# A minibinder against ribosomal protein L22

The surface this binder covers is rich in lysine and arginine, with an exposed tryptophan on a helix and further contact points on nearby strands and loops. It belongs to 50S ribosomal protein L22 from a Candidatus Bathyarchaeota archaeon. Structures and outcomes here are all computed, not measured.

Target sequence: MSMVELDASKLSGDALKELREFLEKKIGGVKESSGRITVENVSSTKLRKAARWFLSKKGLSKEYRVLSDNKKLVIKKRKK

Starting binder, 81 residues: SKFARYAEIDYQEDPEENEAMMYITVSSKRIAYELIRRFRNEFGSRMSINYFDDDDEPGSMVINLIFSRSLADRVMSIINQ

Co-folded model of the target and the binder:
């Protein structure tokens, strides 16, 4: 039983909604509260890859990146 | 290979949408720009190409490609030249 947390609080409300829907379709078992997404029965690697795929598909990969920070994933803005 | 030794590739597919995504981290900007030029020449509008500096490694670039899965072998062929 594994649960992985993804902090997507830096995304706009619209992008966050789309990310949650994308992850639900791709993986399932998604809950979200205040920009923090938790996904059950998934590896950290699989969730990181899915989040990166989403950013690429929405044209956001130039502005945002997915990092691992203390055993949770975080979407952060790129430096420039 | 003149490109492959500079490139770290994360490749993903969506079979239902017949789509692929490639996220290439290139440790040389000169090599990255040459790859971008070749991708544009070979695929034109059939490929979405975005690129930007890598936050983690100064002098490195990221090339983010989205394309039909049918192009994947040709994309790899260019990288492996």
């Amino acid at each position: 039983m594994s649960m992985v947390e993804l902090d997507a609080s830096k995304l706009s409300g619209d992008a966050l909604k789309e990310l949650r829907e994308f992850l639900e379709k791709k993986i399932g078992g998604v809950k979200e509260s205040s920009g923090r997404i938790t996904v059950e029965n998934v590896s950290s690697t699989k969730l990181r890859k899915a989040a990166r795929w989403f950013l690429s598909k929405k044209g956001l990969s130039k502005e945002y990146r997915v990092l691992s920070d203390n055993k949770k994933l975080v979407i952060k803005k790129r430096k420039k | 290979s003149k490109f492959a030794r500079y490139a770290e590739i994360d490749y993903q597919e969506d079979p239902e949408e017949n789509e692929a995504m490639m996220y290439i981290t290139v440790s040389s900007k000169r090599i990255a720009y040459e790859l971008i030029r070749r991708f544009r020449n070979e695929f034109g509008s059939r490929m979405s190409i975005n690129y930007f500096d890598d936050d983690d490694e100064p002098g490195s670039m990221v090339i983010n490609l989205i394309f039909s899965r049918s192009l994947a072998d040709r994309v790899m062929s260019i990288i492996n030249q």

The binder lays its β-strands across the target's Arg52, Trp53 and Ser56, while an acidic binder loop reaches the target's Arg65 and Arg78. Every replacement is in the binder, and each mutant is made from, and compared with, the best design so far.

## Mutant 1: Q12E/F52Y

Q: Up, down or flat: predicted binding after Q12E/F52Y?

A: Flat. Glu12, on the binder's first strand, still rests against target Lys49 and Trp53 but loses glutamine's hydrogen bond to the Lys49 backbone. Tyr52, on its third strand, keeps phenylalanine's contacts with target Ser61, Lys62 and Arg78 and adds a hydrogen bond to Arg78. Binder Tyr23 shifts its hydrogen bond from target Arg78 to Ser56, and binder Asp55 loses its bond to the target's Lys79 backbone. Gains and losses may cancel, and the starting design stays.

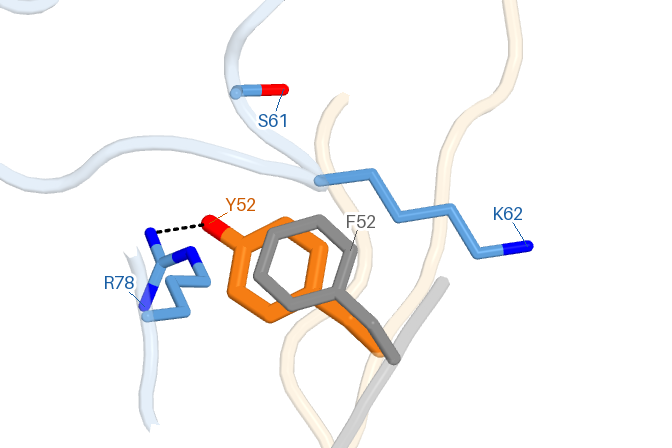
F52Y beside target Ser61, Lys62 and Arg78, with the old side chain gray, the new one orange and target residues blue. Here and below, any dashes link polar atoms that lie close in one sampled model; a bond that most other predictions lack is treated as absent in the text.

## Mutant 2: E19W/D56Y

Q: Is E19W/D56Y likely to strengthen binding?

A: No, it is predicted to weaken it. Binder Glu19, on the second strand, forms a salt bridge with target Lys57, as does binder Asp56, in the acidic loop, with target Arg65. Aromatic rings cannot supply those charges, which may explain the decline. The mutant cannot be placed reliably, so its contacts are unknown.

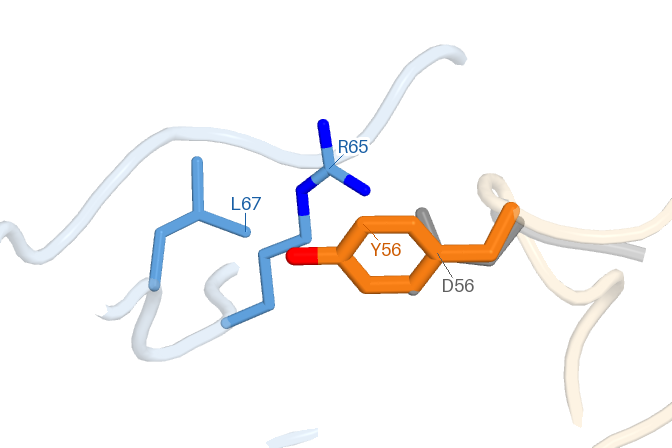
D56Y with target Arg65 and Leu67.

## Mutant 3: Y23Q/F52Y

Q: What is the predicted effect of Y23Q/F52Y on binding?

A: Negative. No dependable binding arrangement emerges. Tyr23, on the binder's second strand, ordinarily lies against target Arg52 and hydrogen-bonds to Arg78, and glutamine has neither its ring nor its reach. Since F52Y is tolerated alongside Q12E, suspicion falls on Y23Q, although it is not tested alone.

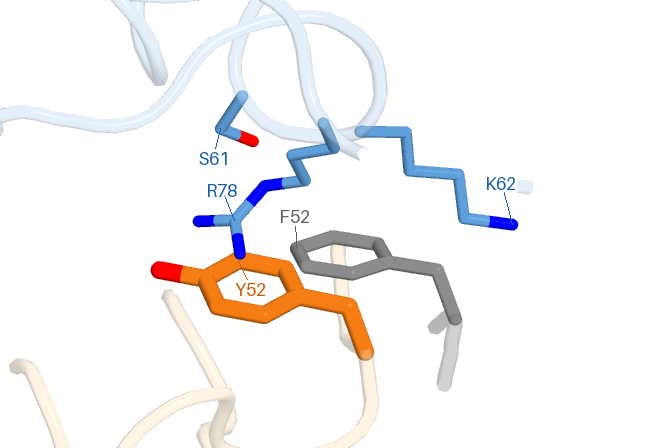
F52Y with target Ser61, Lys62 and Arg78.

## Mutant 4: E19W/A20W

Q: Does modelled binding go up, go down or stay flat after E19W/A20W?

A: Far down. Binder Glu19 gives up the charge that pairs with target Lys57, while its neighbour Ala20, which only grazes target Trp53, becomes much larger. Lost attraction and crowding are both plausible, but the mutant's position is too uncertain to tell.

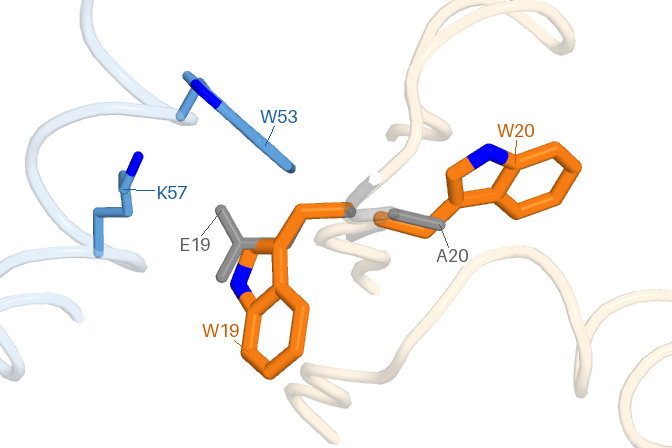
E19W/A20W overlaid on the earlier design's pose, with target Trp53 and Lys57.

## Mutant 5: Q12F/F52D

Q: Should we expect Q12F/F52D to strengthen binding?

A: No, much weaker binding is predicted, with no settled placement. Phenylalanine cannot reproduce binder Gln12's hydrogen bond to the target's Lys49 backbone. Aspartate at binder position 52 removes the ring lying against target Ser61, Lys62 and Arg78. Either loss could matter.

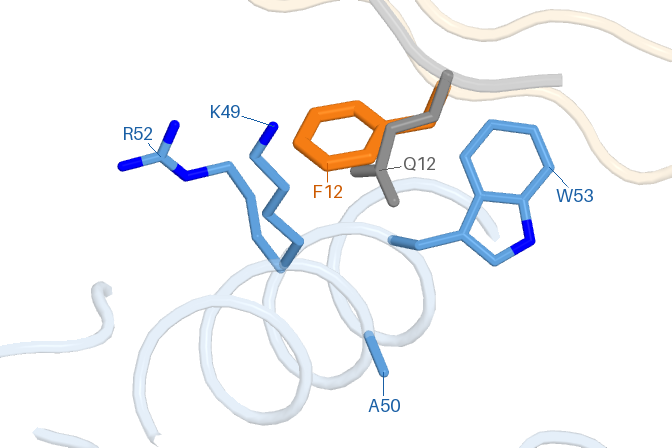
Q12F overlaid on the earlier design's pose, with target Lys49, Ala50, Arg52 and Trp53.

## Mutant 6: Y23M/R30K

Q: What is the computed effect of Y23M/R30K on binding?

A: Strongly negative, and the complex becomes uncertain. Methionine lacks the ring and hydroxyl with which binder Tyr23 engages target Arg52 and Arg78. Arg30, in the binder's first helix, has no lasting target contact, so losing tyrosine is the likelier cause, though unproven.

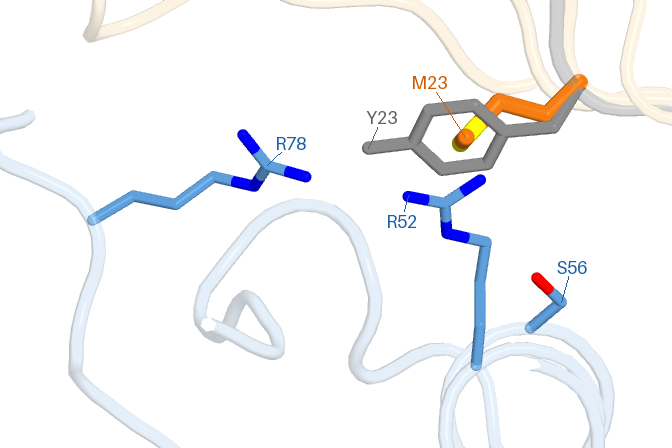
Y23M overlaid on the earlier design's pose, with target Arg52, Ser56 and Arg78.

## Mutant 7: I36V/D56E

Q: Up, down or flat: predicted binding after I36V/D56E?

A: Up. Binder Glu56 keeps aspartate's salt bridge to target Arg65 and now also packs against that residue. An extra methylene may give a closer fit while preserving charge. Position 36, in the binder's first helix, makes no regular target contact before or after, but could contribute indirectly. Both replacements carry forward.

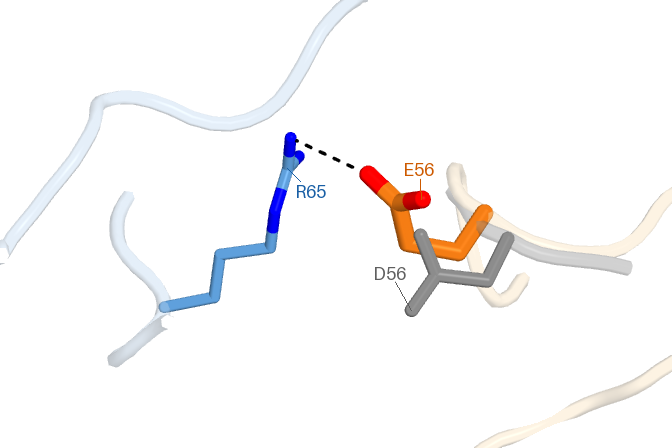
D56E with target Arg65.

## Mutant 8: S28D/N80A

Q: Is S28D/N80A likely to strengthen binding?

A: Yes, the prediction improves. Neither position 28, in a binder loop, nor 80, in its second helix, consistently touches the target in either design. Elsewhere, binder Asp10 gains a salt bridge to target Lys49. Added negative charge may suit this basic target, and alanine favors helices, but both explanations are inferences. Both replacements join the best design so far.

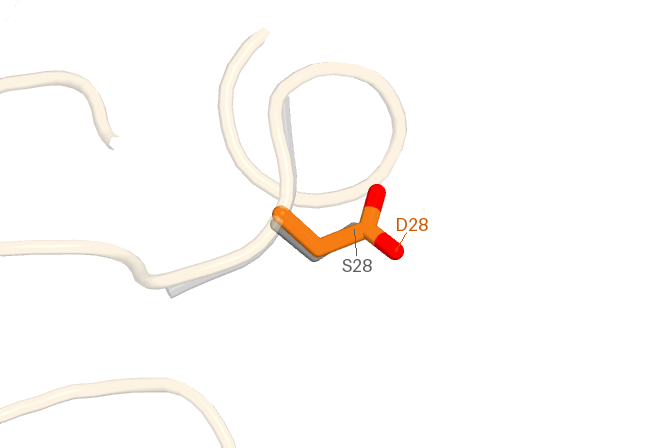
S28D, with no target residue close enough to draw.

## Mutant 9: D14Y/D54L

Q: What effect is D14Y/D54L predicted to have on binding?

A: A large negative one. Asp14, on the binder's first strand, pairs with target Lys26 and leans on Trp53. Asp54, in its acidic loop, forms salt bridges with target Arg65 and Arg78. The mutant has no trustworthy placement, suggesting that uncharged bulk is a poor substitute for at least one of these acids.

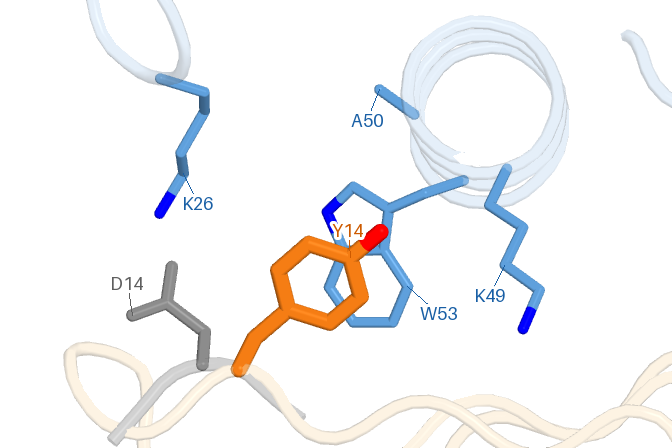
D14Y with target Lys26, Lys49, Ala50 and Trp53.

## Mutant 10: Q12F/F52E

Q: Up, down or flat: computed binding after Q12F/F52E?

A: Down sharply, with no reliable new contacts to inspect. The binder again loses the amide that bonds to target Lys49 and the ring that covers target Ser61, Lys62 and Arg78. Glutamate reaches farther than aspartate, but that apparently does not rescue the combination.

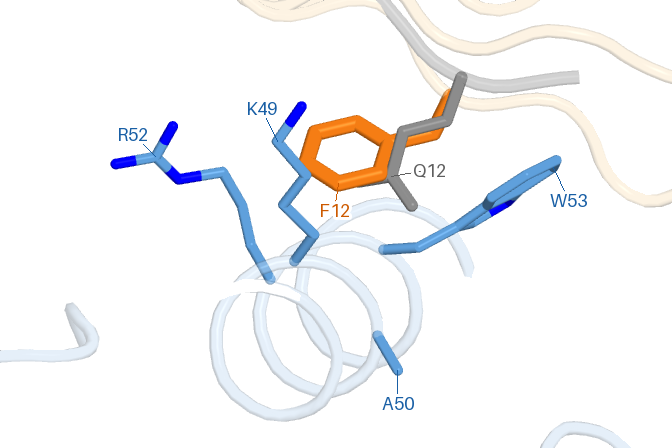
Q12F superimposed on the earlier design's pose, near target Lys49, Ala50, Arg52 and Trp53.

## Mutant 11: Q12F/F52D

Q: Is Q12F/F52D likely to strengthen binding when made in the best design so far?

A: No, predicted binding is again far weaker and the placement unclear. The replacements gathered since mutant 5 do not seem to offset losing binder Gln12 and Phe52 together. Repeating the pair cannot tell us which loss costs more.

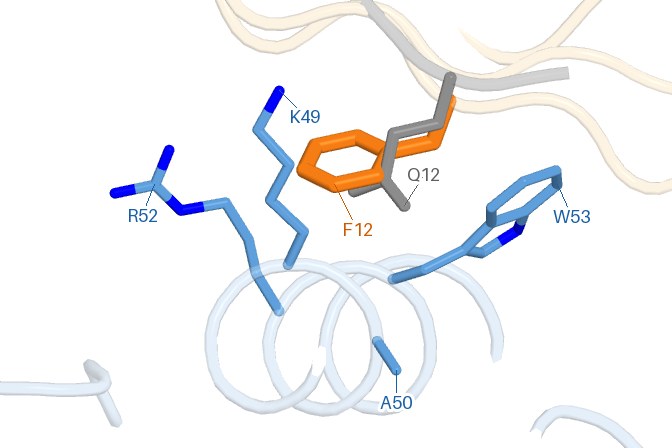
Q12F laid onto the earlier design's pose, beside target Lys49, Ala50, Arg52 and Trp53.

## Mutant 12: D14H/F52E

Q: What is the modelled effect of D14H/F52E on binding?

A: Very negative, with no convincing complex. Histidine cannot replace binder Asp14's negative charge opposite target Lys26, and the ring at binder position 52 is gone again. An acid at 52 now fares badly with different partners, suggesting that packing matters more than charge there, though it is never tested alone.

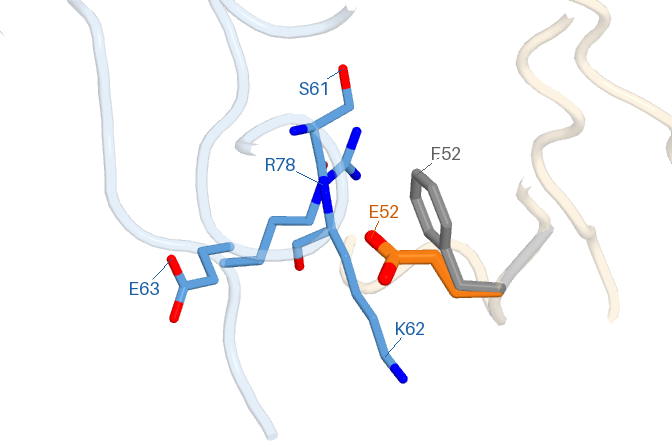
F52E overlaid on the earlier design's pose, with target Ser61, Lys62, Glu63 and Arg78.

## Mutant 13: I66M/A72V

Q: Does predicted binding rise, fall or stay flat after I66M/A72V?

A: It rises. On the binder's fourth strand, Ile66 touches target Ser56, whereas Met66 also reaches Trp53 and Lys57. A longer, flexible side chain may follow this helix better, although A72V, in the binder's second helix and without stable target contact, could share the credit.

Binder Tyr23 gains packing on target Ser61 but loses its hydrogen bond to Arg78, and binder Asp55 gains packing on target Arg65. Salt bridges from binder Asp10 and Glu17 to target Lys49 and Lys25, respectively, disappear. Both replacements are kept.

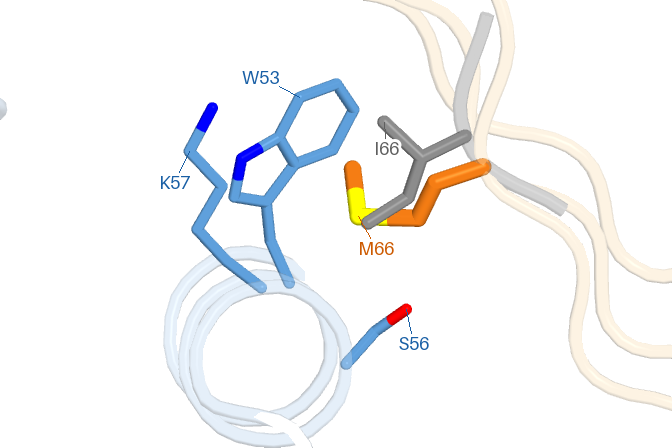
I66M with target Trp53, Ser56 and Lys57.

## Mutant 14: E16D/I24L

Q: Is E16D/I24L likely to strengthen binding?

A: No, it is expected to weaken it. Neither position 16, in a binder loop, nor 24, on its second strand, holds a target contact before or after. The contacts do not explain this result.

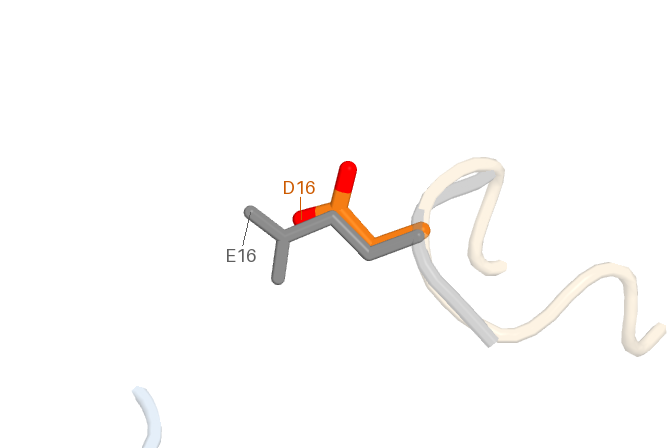
E16D, with no target residue near enough to show.

## Mutant 15: I24L/L71D

Q: What is the predicted effect of I24L/L71D on binding?

A: Positive. Neither position engages the target steadily, before or after. Yet binder Glu8 and Asp10 gain salt bridges to target Arg52 and Lys49, respectively, and binder Tyr23 regains its hydrogen bond to target Arg78. Packing of Tyr23 on target Ser61, and of binder Asp55 on target Arg65, is lost. Because I24L also appears in mutant 14, the difference lies in its partners; perhaps Asp71, in the binder's second helix, adds favorable charge. Both replacements carry forward.

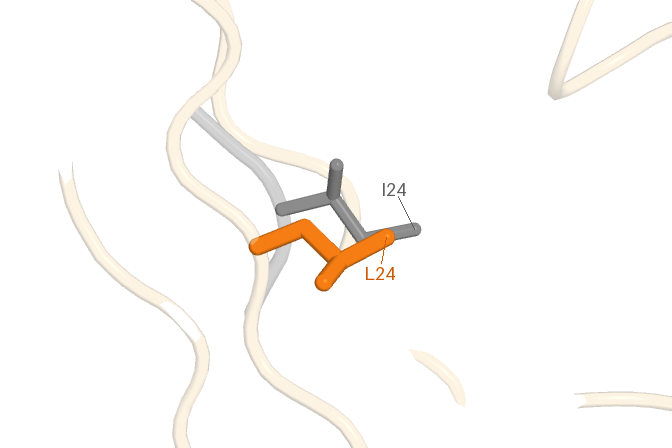
I24L, with no target residue close enough to draw.

## Mutant 16: E19F/M21Y

Q: Up, down or flat: modelled binding after E19F/M21Y?

A: Far down. Binder Glu19 pairs with target Lys57 and rests on Trp53, while binder Met21 nestles among target Arg52, Trp53 and Ser56. Phenylalanine removes the charge, as tryptophan does at 19, and a rigid tyrosine may fit poorly at 21. Without a credible complex, the causes cannot be separated.

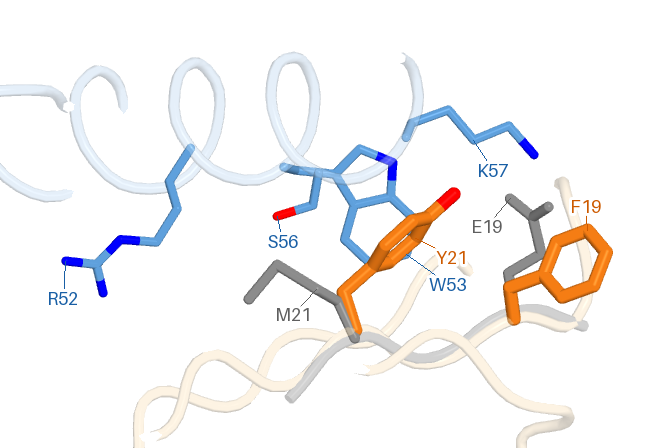
E19F/M21Y overlaid on the earlier design's pose, with target Arg52, Trp53, Ser56 and Lys57.

## The final design and what the target wants

The overall best is mutant 15, carrying I24L/S28D/I36V/D56E/I66M/L71D/A72V/N80A. Its predicted binding is far better than the starting design's, and its interface is modelled with confidence.

Final sequence: SKFARYAEIDYQEDPEENEAMMYLTVSDKRIAYELVRRFRNEFGSRMSINYFDDDEEPGSMVINLMFSRSDVDRVMSIIAQ

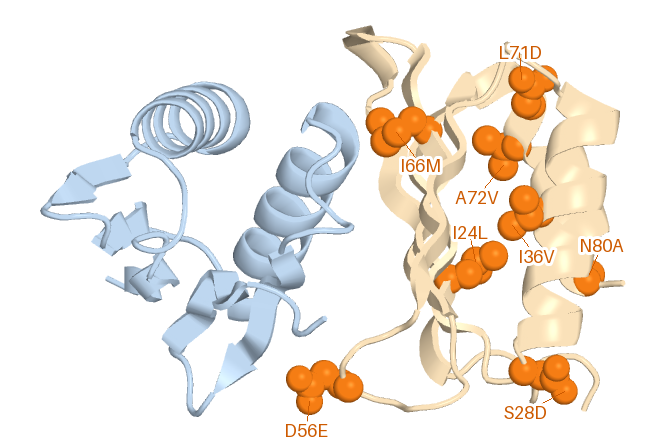
The whole final complex, with the target pale blue, the binder pale orange and side chains that differ from the start as orange spheres.

The predictions favor acids facing the target's basic residues. Binder Glu8 and Asp10 meet target Arg52, with Asp10 also reaching Lys49. Binder Asp14 and Glu19 pair with target Lys26 and Lys57, respectively. In the binder's loop, Asp54 and Asp55 bridge to target Arg65 and Arg78, while Glu56 ends up packing on Arg65 without a salt bridge.

Between these charges, the favored design has flexible methionines at binder positions 21 and 66, against target Trp53 and Ser56, and aromatic rings at binder positions 23 and 52. Binder amides supply hydrogen bonds: Gln12 to the target's Lys49 backbone, and Asn64 to target Ser56 and Ser61.

Since replacements come in pairs, advice on single positions remains inference. The predictions welcome some extra acidity away from the interface. They discourage trading interface acids for bulky uncharged residues, crowding the second strand with new rings, or removing the rings at 23 and 52, even when an acid at 52 would sit beside lysine and arginine.